# A Minibinder Against Streptomyces Hemerythrin

The surface that this minibinder covered on hemerythrin from Streptomyces lay near the end of the target sequence. It was mostly helical and largely nonpolar, with an arginine among its leucines and valines and a histidine in a neighboring loop.

Target sequence: MGHGGNVIAELTADHREVEELFQQIEAQPVDHPQRRDLADRLTAELVQHSVAEEMHLYPTVRKHVRSGAELADKELAEHTKIERMLKNLEDLNADDPRFNDIVAKLKLEFAAHLREEENDLFPKLAATCSPEKLDELGQLVRRAKETAPTRPHPALPHTPPANKLIAPGAGLVDRVRDLLSGRKTTG

Starting binder sequence: RYFRDRRRLRRFRRRFRGTRRDARRFVRRAERYHRRGDLDRLLDAVEEFVVEMVQQHPADARLLYLFFKQALGALARNPRGNGFLDILFEVMLA

This is the structural model for those sequences.
């Protein structure tokens, strides 16, 4: 889950891990039951990653980056789209025709999301934040992922301070549900 | 022992008395789902209650999370046992 380094290194590593999960899903035969297990890992990774960005990255972007509010709002809108797709995917077996359609759409949306962050947002953040601030954000993001939800919750708040208060509660319940159901979410 | 700080526990219980109707309703729903083995609905009820209480009592969120971490830990260790319900009855209804 945590990778180390500053916030840009940490979140970039998350992006590579999610890309690898998409590749692993695609490597399975269509309708293979293991696709469901991989989709559950993908969901947990994406939700934890997104919540950490919502709690710490985007508020910092709003504060320190020129036109940062517009950048943050764009990325939050993308998170909303991704989370709704993850919710629709949550109860589908690998043999459901919608499963593959949703996974394909998720891959496209996530690819657009990571390009925007890596090619625009992260460079702008690095240009305006000190190395010490970036290291601090890395620690905050890693801690946020530890208590973040592992399942999509579209109805919960996506911006601080409310999300910092509420997300750990949903994360606690998600982890117990995962354990009791045998869902595989740890990477 | 479910809380490290007995003063905070007494303050937490006092606030539950202010939402006593909601706490009672929650515990009865949780008991019903647990006895039926419907762990998904049980966990839905817990999530709903935790989120609601944290919104109403944000200053006590850490204590609430510590309490439910212990209660849900008991559930995870023995889903069919009474440990989870015993903790809820003792803290919320006593």
């Amino acid at each position: 889950m945590g990778h180390g380094g500053n916030v840009i290194a940490e979140l970039t590593a998350d992006h590579r891990e999610v890309e690898e999960l998409f590749q692993q899903i695609e490597a399975q035969p269509v309708d293979h039951p293991q696709r469901r297990d991989l989709a559950d890992r993908l969901t947990a990774e994406l939700v934890q990653h997104s919540v950490a960005e919502e709690m710490h990255l985007y508020p910092t972007v709003r504060k320190h980056v020129r036109s940062g509010a517009e950048l943050a709002d764009k990325e939050l809108a993308e998170h909303t789209k991704i989370e709704r797709m993850l919710k629709n995917l949550e109860d589908l077996n690998a043999d459901d025709p919608r499963f593959n359609d949703i996974v394909a759409k998720l891959k496209l949306e996530f690819a657009a999301h990571l390009r925007e962050e890596e090619n625009d947002l992260f460079p702008k953040l690095a240009a305006t934040c000190s190395p010490e601030k970036l290291d601090e954000l890395g620690q905050l993001v890693r801690r946020a992922k530890e208590t973040a939800p592992t399942r999509p919750h579209p109805a919960l708040p996506h911006t601080p301070p409310a999300n910092k208060l509420i997300a750990p509660g949903a994360g606690l319940v998600d982890r117990v549900r995962d354990l009791l159901s045998g869902r595989k979410t740890t990477g | 022992r479910y809380f490290r700080d007995r003063r905070r526990l007494r303050r937490f219980r006092r606030r539950f008395r202010g939402t006593r109707r909601d706490a009672r309703r929650f515990v009865r729903r949780a008991e019903r789902y647990h006895r039926r083995g419907d762990l998904d609905r049980l966990l839905d009820a817990v999530e709903e209650f935790v989120v609601e209480m944290v919104q109403q009592h944000p200053a006590d969120a850490r204590l609430l999370y510590l309490f439910f971490k212990q209660a849900l830990g008991a559930l995870a260790r023995n889903p069919r046992g009474n440990g989870f319900l015993d903790i809820l009855f003792e803290v919320m209804l006593a």

All structures and binding effects described here were predicted by computation, and none was measured in a laboratory.

The 94-residue binder met the target mainly through its second and third helices. Helix 2 ran along the target from Leu165 and Ile166 to Arg177, while helix 3 lay against the target's Pro168, Gly169, Leu172 and Val176. Each mutant was made from, and compared with, the best design up to that point, called the baseline.

## The inner faces of helices 2 and 3

With lysine in place of the binder's Leu43, predicted affinity fell sharply. The leucine, on helix 2, had nestled against Val173, Val176 and Arg177 of the target, and the mutant could not be placed on the target with confidence. A positive charge was probably hard to accommodate beside valines and an arginine, and Leu43 was kept.

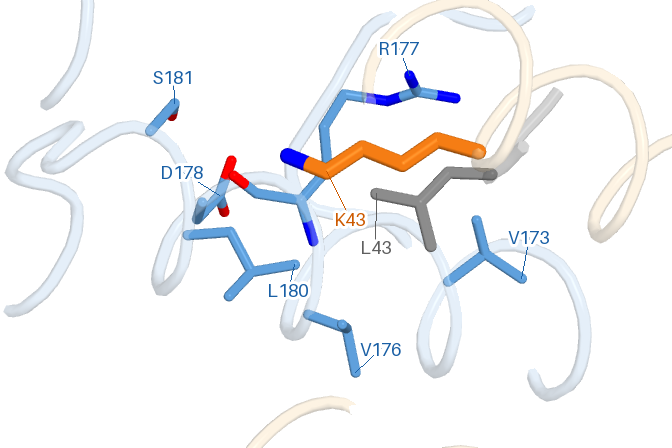
Lysine (orange) in place of Leu43 (gray), overlaid on the baseline pose, with target residues in blue, including Val173, Val176 and Arg177. Dashes in these pictures mark polar contacts in a single prediction; the text goes by what most predictions agree on, which may be fewer bonds.

The mutant with aspartate in place of Phe68, on helix 3, was expected to be a far weaker binder. The phenylalanine had only grazed the target's Leu172, yet no reliable binding mode emerged once it was replaced. The ring may have supported the binder's own fold, a job for which a small charged group is poorly suited. The starting design remained the baseline.

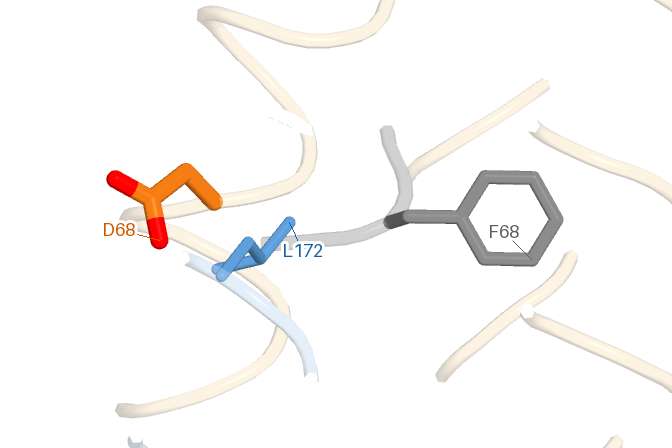
Aspartate in place of Phe68, overlaid on the baseline pose beside target Leu172.

Leucine in place of Tyr65, also on helix 3, raised predicted affinity greatly. The tyrosine had hydrogen-bonded to the target backbone at Leu165 and rested on Pro168 and Gly169. The leucine merely brushed those residues and Leu172, while the binder's Leu72 gained contact with target Val173. A smaller aliphatic side chain may have let the helix settle more comfortably, outweighing the lost hydrogen bond. This mutant became the baseline.

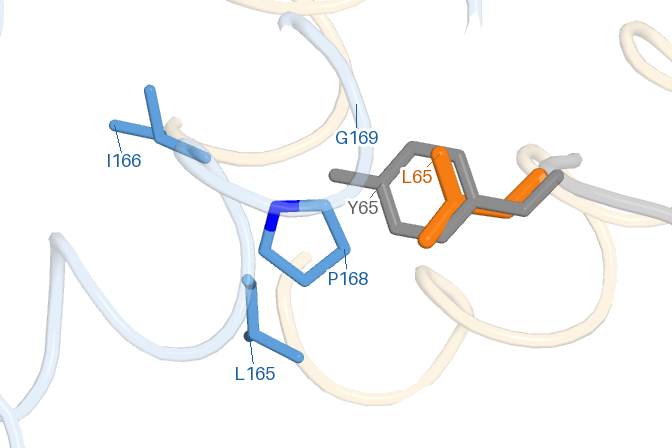
Leucine in place of Tyr65, near target Leu165, Ile166, Pro168 and Gly169.

With leucine in place of Glu47, on helix 2, predicted affinity rose. In the baseline, the glutamate had touched target Val173, hydrogen-bonded to His153 and formed a salt bridge with Arg177, but it also sat near the negative charge of Asp174. Leucine lay against target Ala170 instead. Relief from that repulsion, and from the cost of stripping water from a carboxylate, plausibly repaid the lost polar bonds.

Other contacts shifted as well. The binder's Val46, Leu65 and Ala76 engaged target Val173, Leu165 and Val176, respectively, while its Gln55, Ala61 and Leu75 drew away from Ile166, Leu165 and Leu180. Leu47 was carried forward with Leu65.

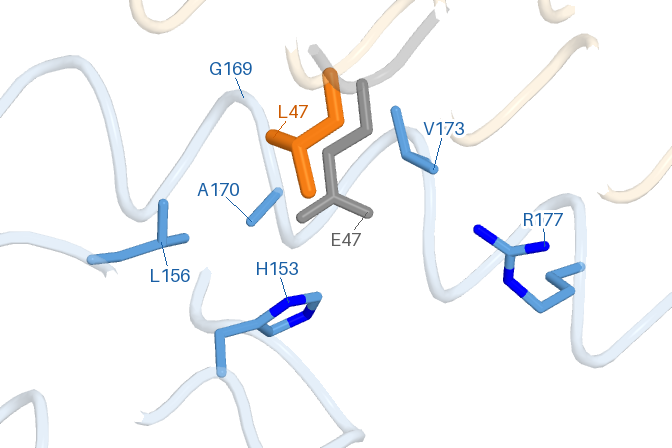
Leucine in place of Glu47, with target residues including His153, Ala170, Val173 and Arg177.

## Helix 1 and the middle of helix 3

Aspartate in place of the binder's Arg7 left predicted affinity about the same. Neither side chain made a lasting contact with the target from this site on helix 1, which probably explained why even a charge reversal mattered little. The mutation was not retained.

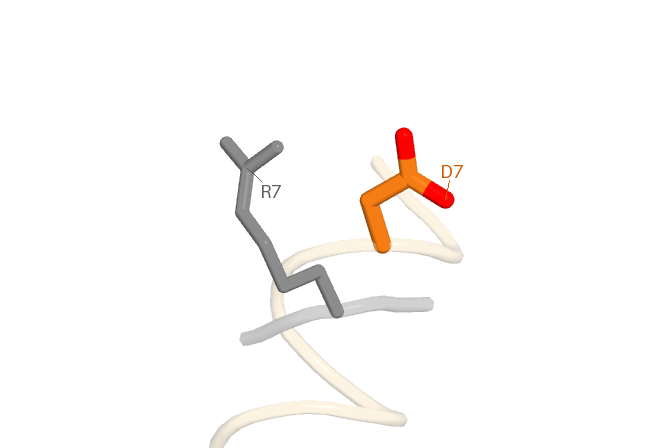
Aspartate in place of Arg7, with no target residue near enough to be shown.

The mutant carrying methionine in place of Leu72 was expected to bind about as well as the baseline. From helix 3, leucine had reached target Leu172 and Val173, whereas methionine reached Val176. One set of nonpolar contacts seemed to substitute for another, and Leu72 stayed.

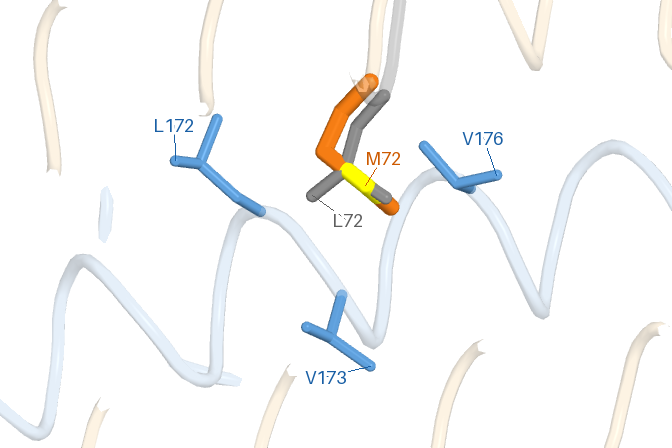
Methionine in place of Leu72, beside target Leu172, Val173 and Val176.

Phenylalanine in place of Arg15, on helix 1, gave a mutant expected to be a stronger binder. Neither residue touched the target consistently, so direct contact did not explain the gain. Elsewhere, the binder's Leu47, Val51 and Gln55 picked up target Val173, Leu156 and Ile166, respectively, while Leu65 loosened from Leu165. An indirect effect on the arrangement of the binder's helices was possible. Phe15 joined Leu47 and Leu65 in the baseline.

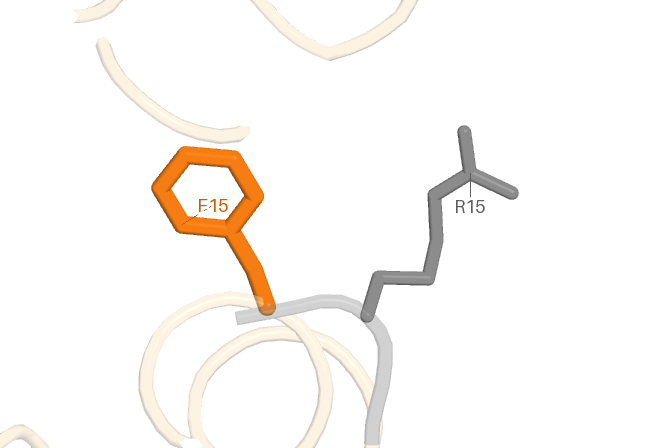
Phenylalanine in place of Arg15, with the earlier binder overlaid on the new pose and no target residue close enough to draw.

## The patch around target Val176 and Leu180

When valine stood in place of the binder's Pro79, predicted affinity fell steeply. Both residues contacted target Leu180 from the loop after helix 3. However, the binder's Leu43 lost target Val176, and its Leu72 moved from Val173 to Val176. Proline restricts the backbone, so it may have held the loop in a shape that valine could not maintain. The proline was retained.

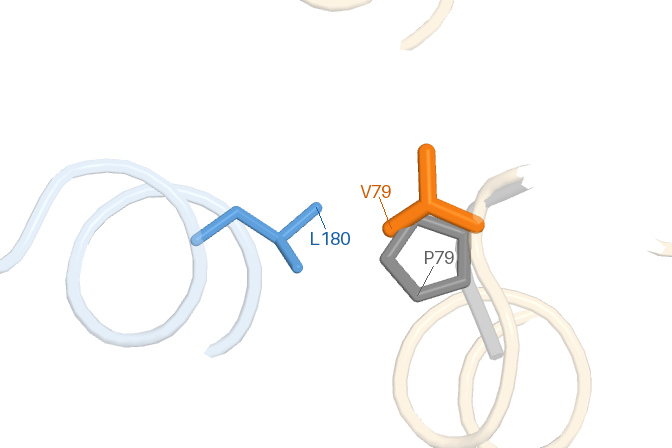
Valine in place of Pro79, next to target Leu180.

Valine in place of Leu43 caused a large fall in predicted affinity. Where leucine had spanned target Val173, Val176 and Arg177, the mutant yielded no dependable model of the complex. Valine is nonpolar too, but it is shorter, branches closer to the backbone and is less suited to a helix. Together with the lysine mutant, this suggested that the site needed both the shape and the hydrophobicity of leucine. The baseline was unchanged.

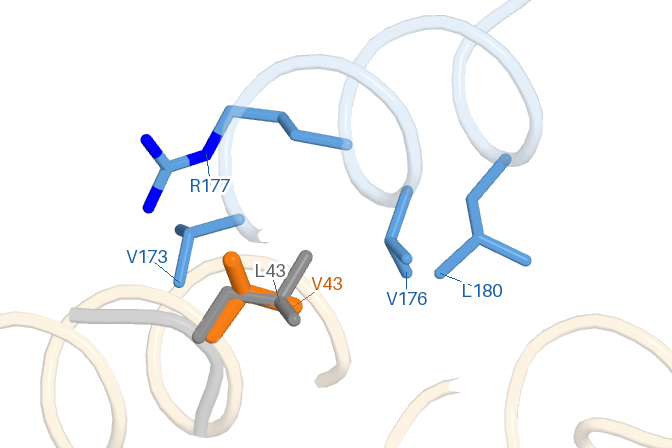
Valine in place of Leu43, with target Val173, Val176, Arg177 and Leu180.

## Helix 3 beside target Leu172

With leucine in place of Lys69, the design was expected to be a much weaker binder, and the mutation was dropped. Either side chain lay against target Leu172, and the only contact lost was between the binder's Leu72 and target Val173. These contacts did not account for so large an effect.

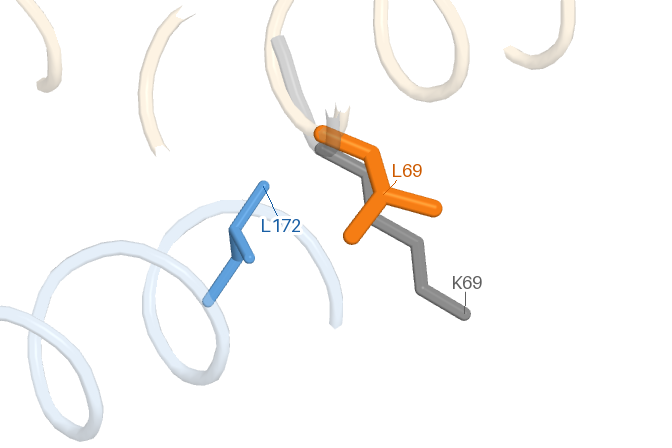
Leucine in place of Lys69, alongside target Leu172.

Arginine in place of Lys69 made little difference to predicted affinity. It too leaned on target Leu172. Lysine and arginine both have a long hydrocarbon stem ending in a positive charge, so the position may have suited a residue that could cover a nonpolar neighbor while keeping a charged tip in water. Lys69 remained in the baseline.

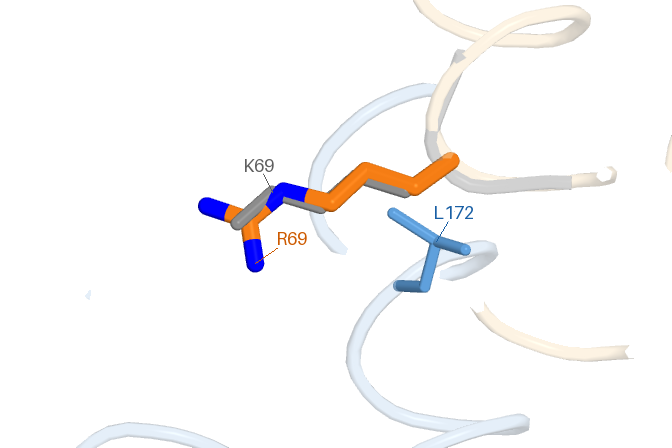
Arginine in place of Lys69, alongside target Leu172.

## The flanks near target Leu165 and Arg177

With isoleucine in place of Ala61, on helix 3, predicted affinity held roughly steady. Both residues contacted target Leu165. The binder's Leu65 closed on target Pro168 and Gly169, and its Leu72 traded Val173 for Val176, but its Val51 and Gln55 lost Leu156 and Ile166, respectively. The extra bulk appeared to redistribute the packing without improving it, and alanine was kept.

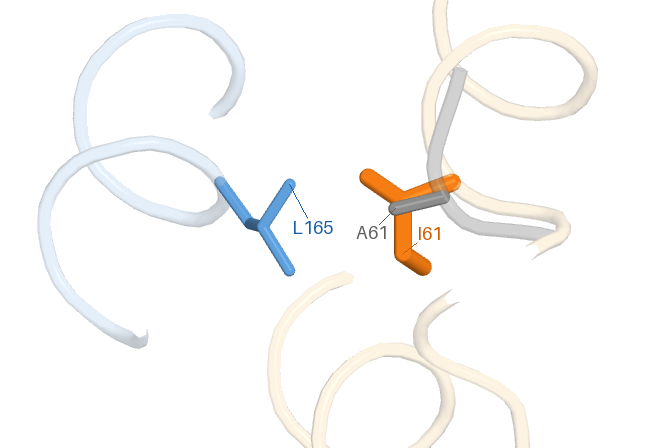
Isoleucine in place of Ala61, near target Leu165.

A mutant with glutamine in place of Asp40, on helix 2, was expected to be neither appreciably stronger nor weaker. Aspartate had formed a salt bridge and a backbone hydrogen bond with target Arg177. Glutamine preserved the backbone bond and replaced the salt bridge with side-chain hydrogen bonding and packing against the same arginine. The exchange seemed about even, and Asp40 stayed.

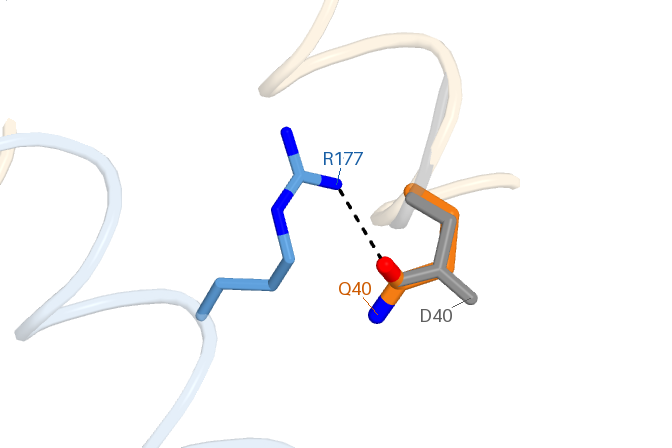
Glutamine in place of Asp40, beside target Arg177.

Leucine in place of Gln55, farther along helix 2, left predicted affinity essentially unchanged. Each side chain rested against target Ile166, and the more hydrophobic one found no additional partner. The mutation was not carried forward.

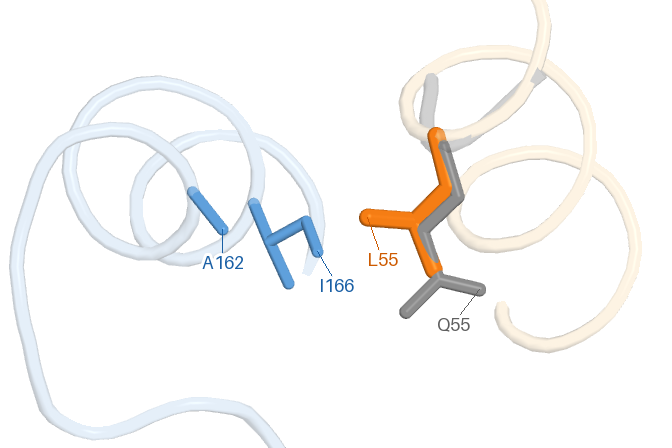
Leucine in place of Gln55, with target Ala162 and Ile166.

With isoleucine in place of the binder's Leu65, predicted affinity stayed close to that of the baseline. Isoleucine sat more firmly on target Pro168 and Gly169 than leucine had, and the binder's Leu72 gained target Val176. Alongside the tyrosine result, this suggested that a medium-sized aliphatic residue mattered more here than closer contact. Leu65 was kept.

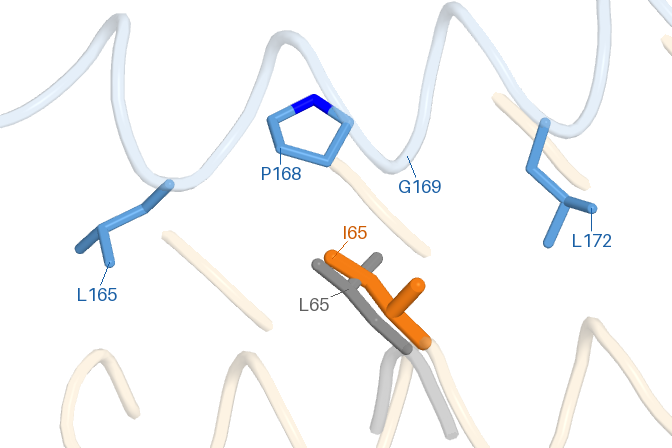
Isoleucine in place of Leu65, near target Leu165, Pro168, Gly169 and Leu172.

## The interface as a whole

The best design of the series carried phenylalanine in place of Arg15, leucine in place of Glu47 and leucine in place of Tyr65. Its interface was modelled with confidence, and it was expected to be a far stronger binder than the starting design.

Final binder sequence: RYFRDRRRLRRFRRFFRGTRRDARRFVRRAERYHRRGDLDRLLDAVLEFVVEMVQQHPADARLLLLFFKQALGALARNPRGNGFLDILFEVMLA

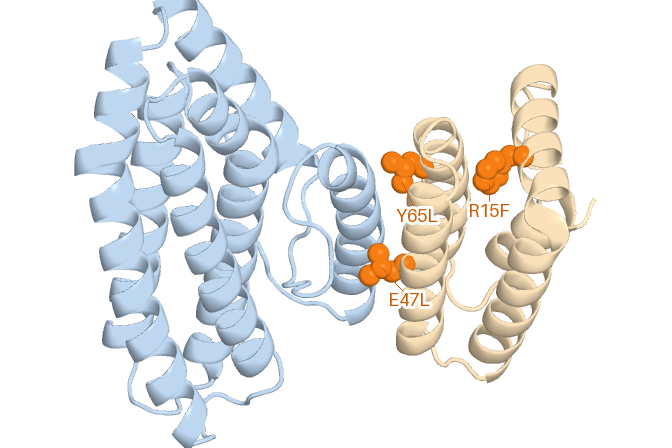
The final complex, with the target in pale blue, the binder in pale orange and the mutated side chains Phe15, Leu47 and Leu65 as orange spheres.

The predictions favored a binder that covered the target from Leu165 to Leu180 with mostly aliphatic side chains. On helix 2, this meant leucine at 43 against target Val173, Val176 and Arg177, and leucine at 47 against Ala170 and Val173, supported by valines at 46, 51 and 54. The binder's Asp40 and Asp44 paired with target Arg177, although glutamine served about equally at 40. On helix 3, the preferred residues were leucine or isoleucine at 65, lysine or arginine at 69, and leucine or methionine at 72, followed by proline at 79 in the loop. Phenylalanine was favored at 15 and 68 despite little or no contact with the target.

The predictions argued against lysine or valine at binder position 43, aspartate at 68, leucine at 69 and valine at 79, as well as a bulky tyrosine at 65 and an acidic glutamate at 47, near target Asp174. They rewarded added hydrophobicity only at particular sites, and it brought no clear benefit at 55 or 61.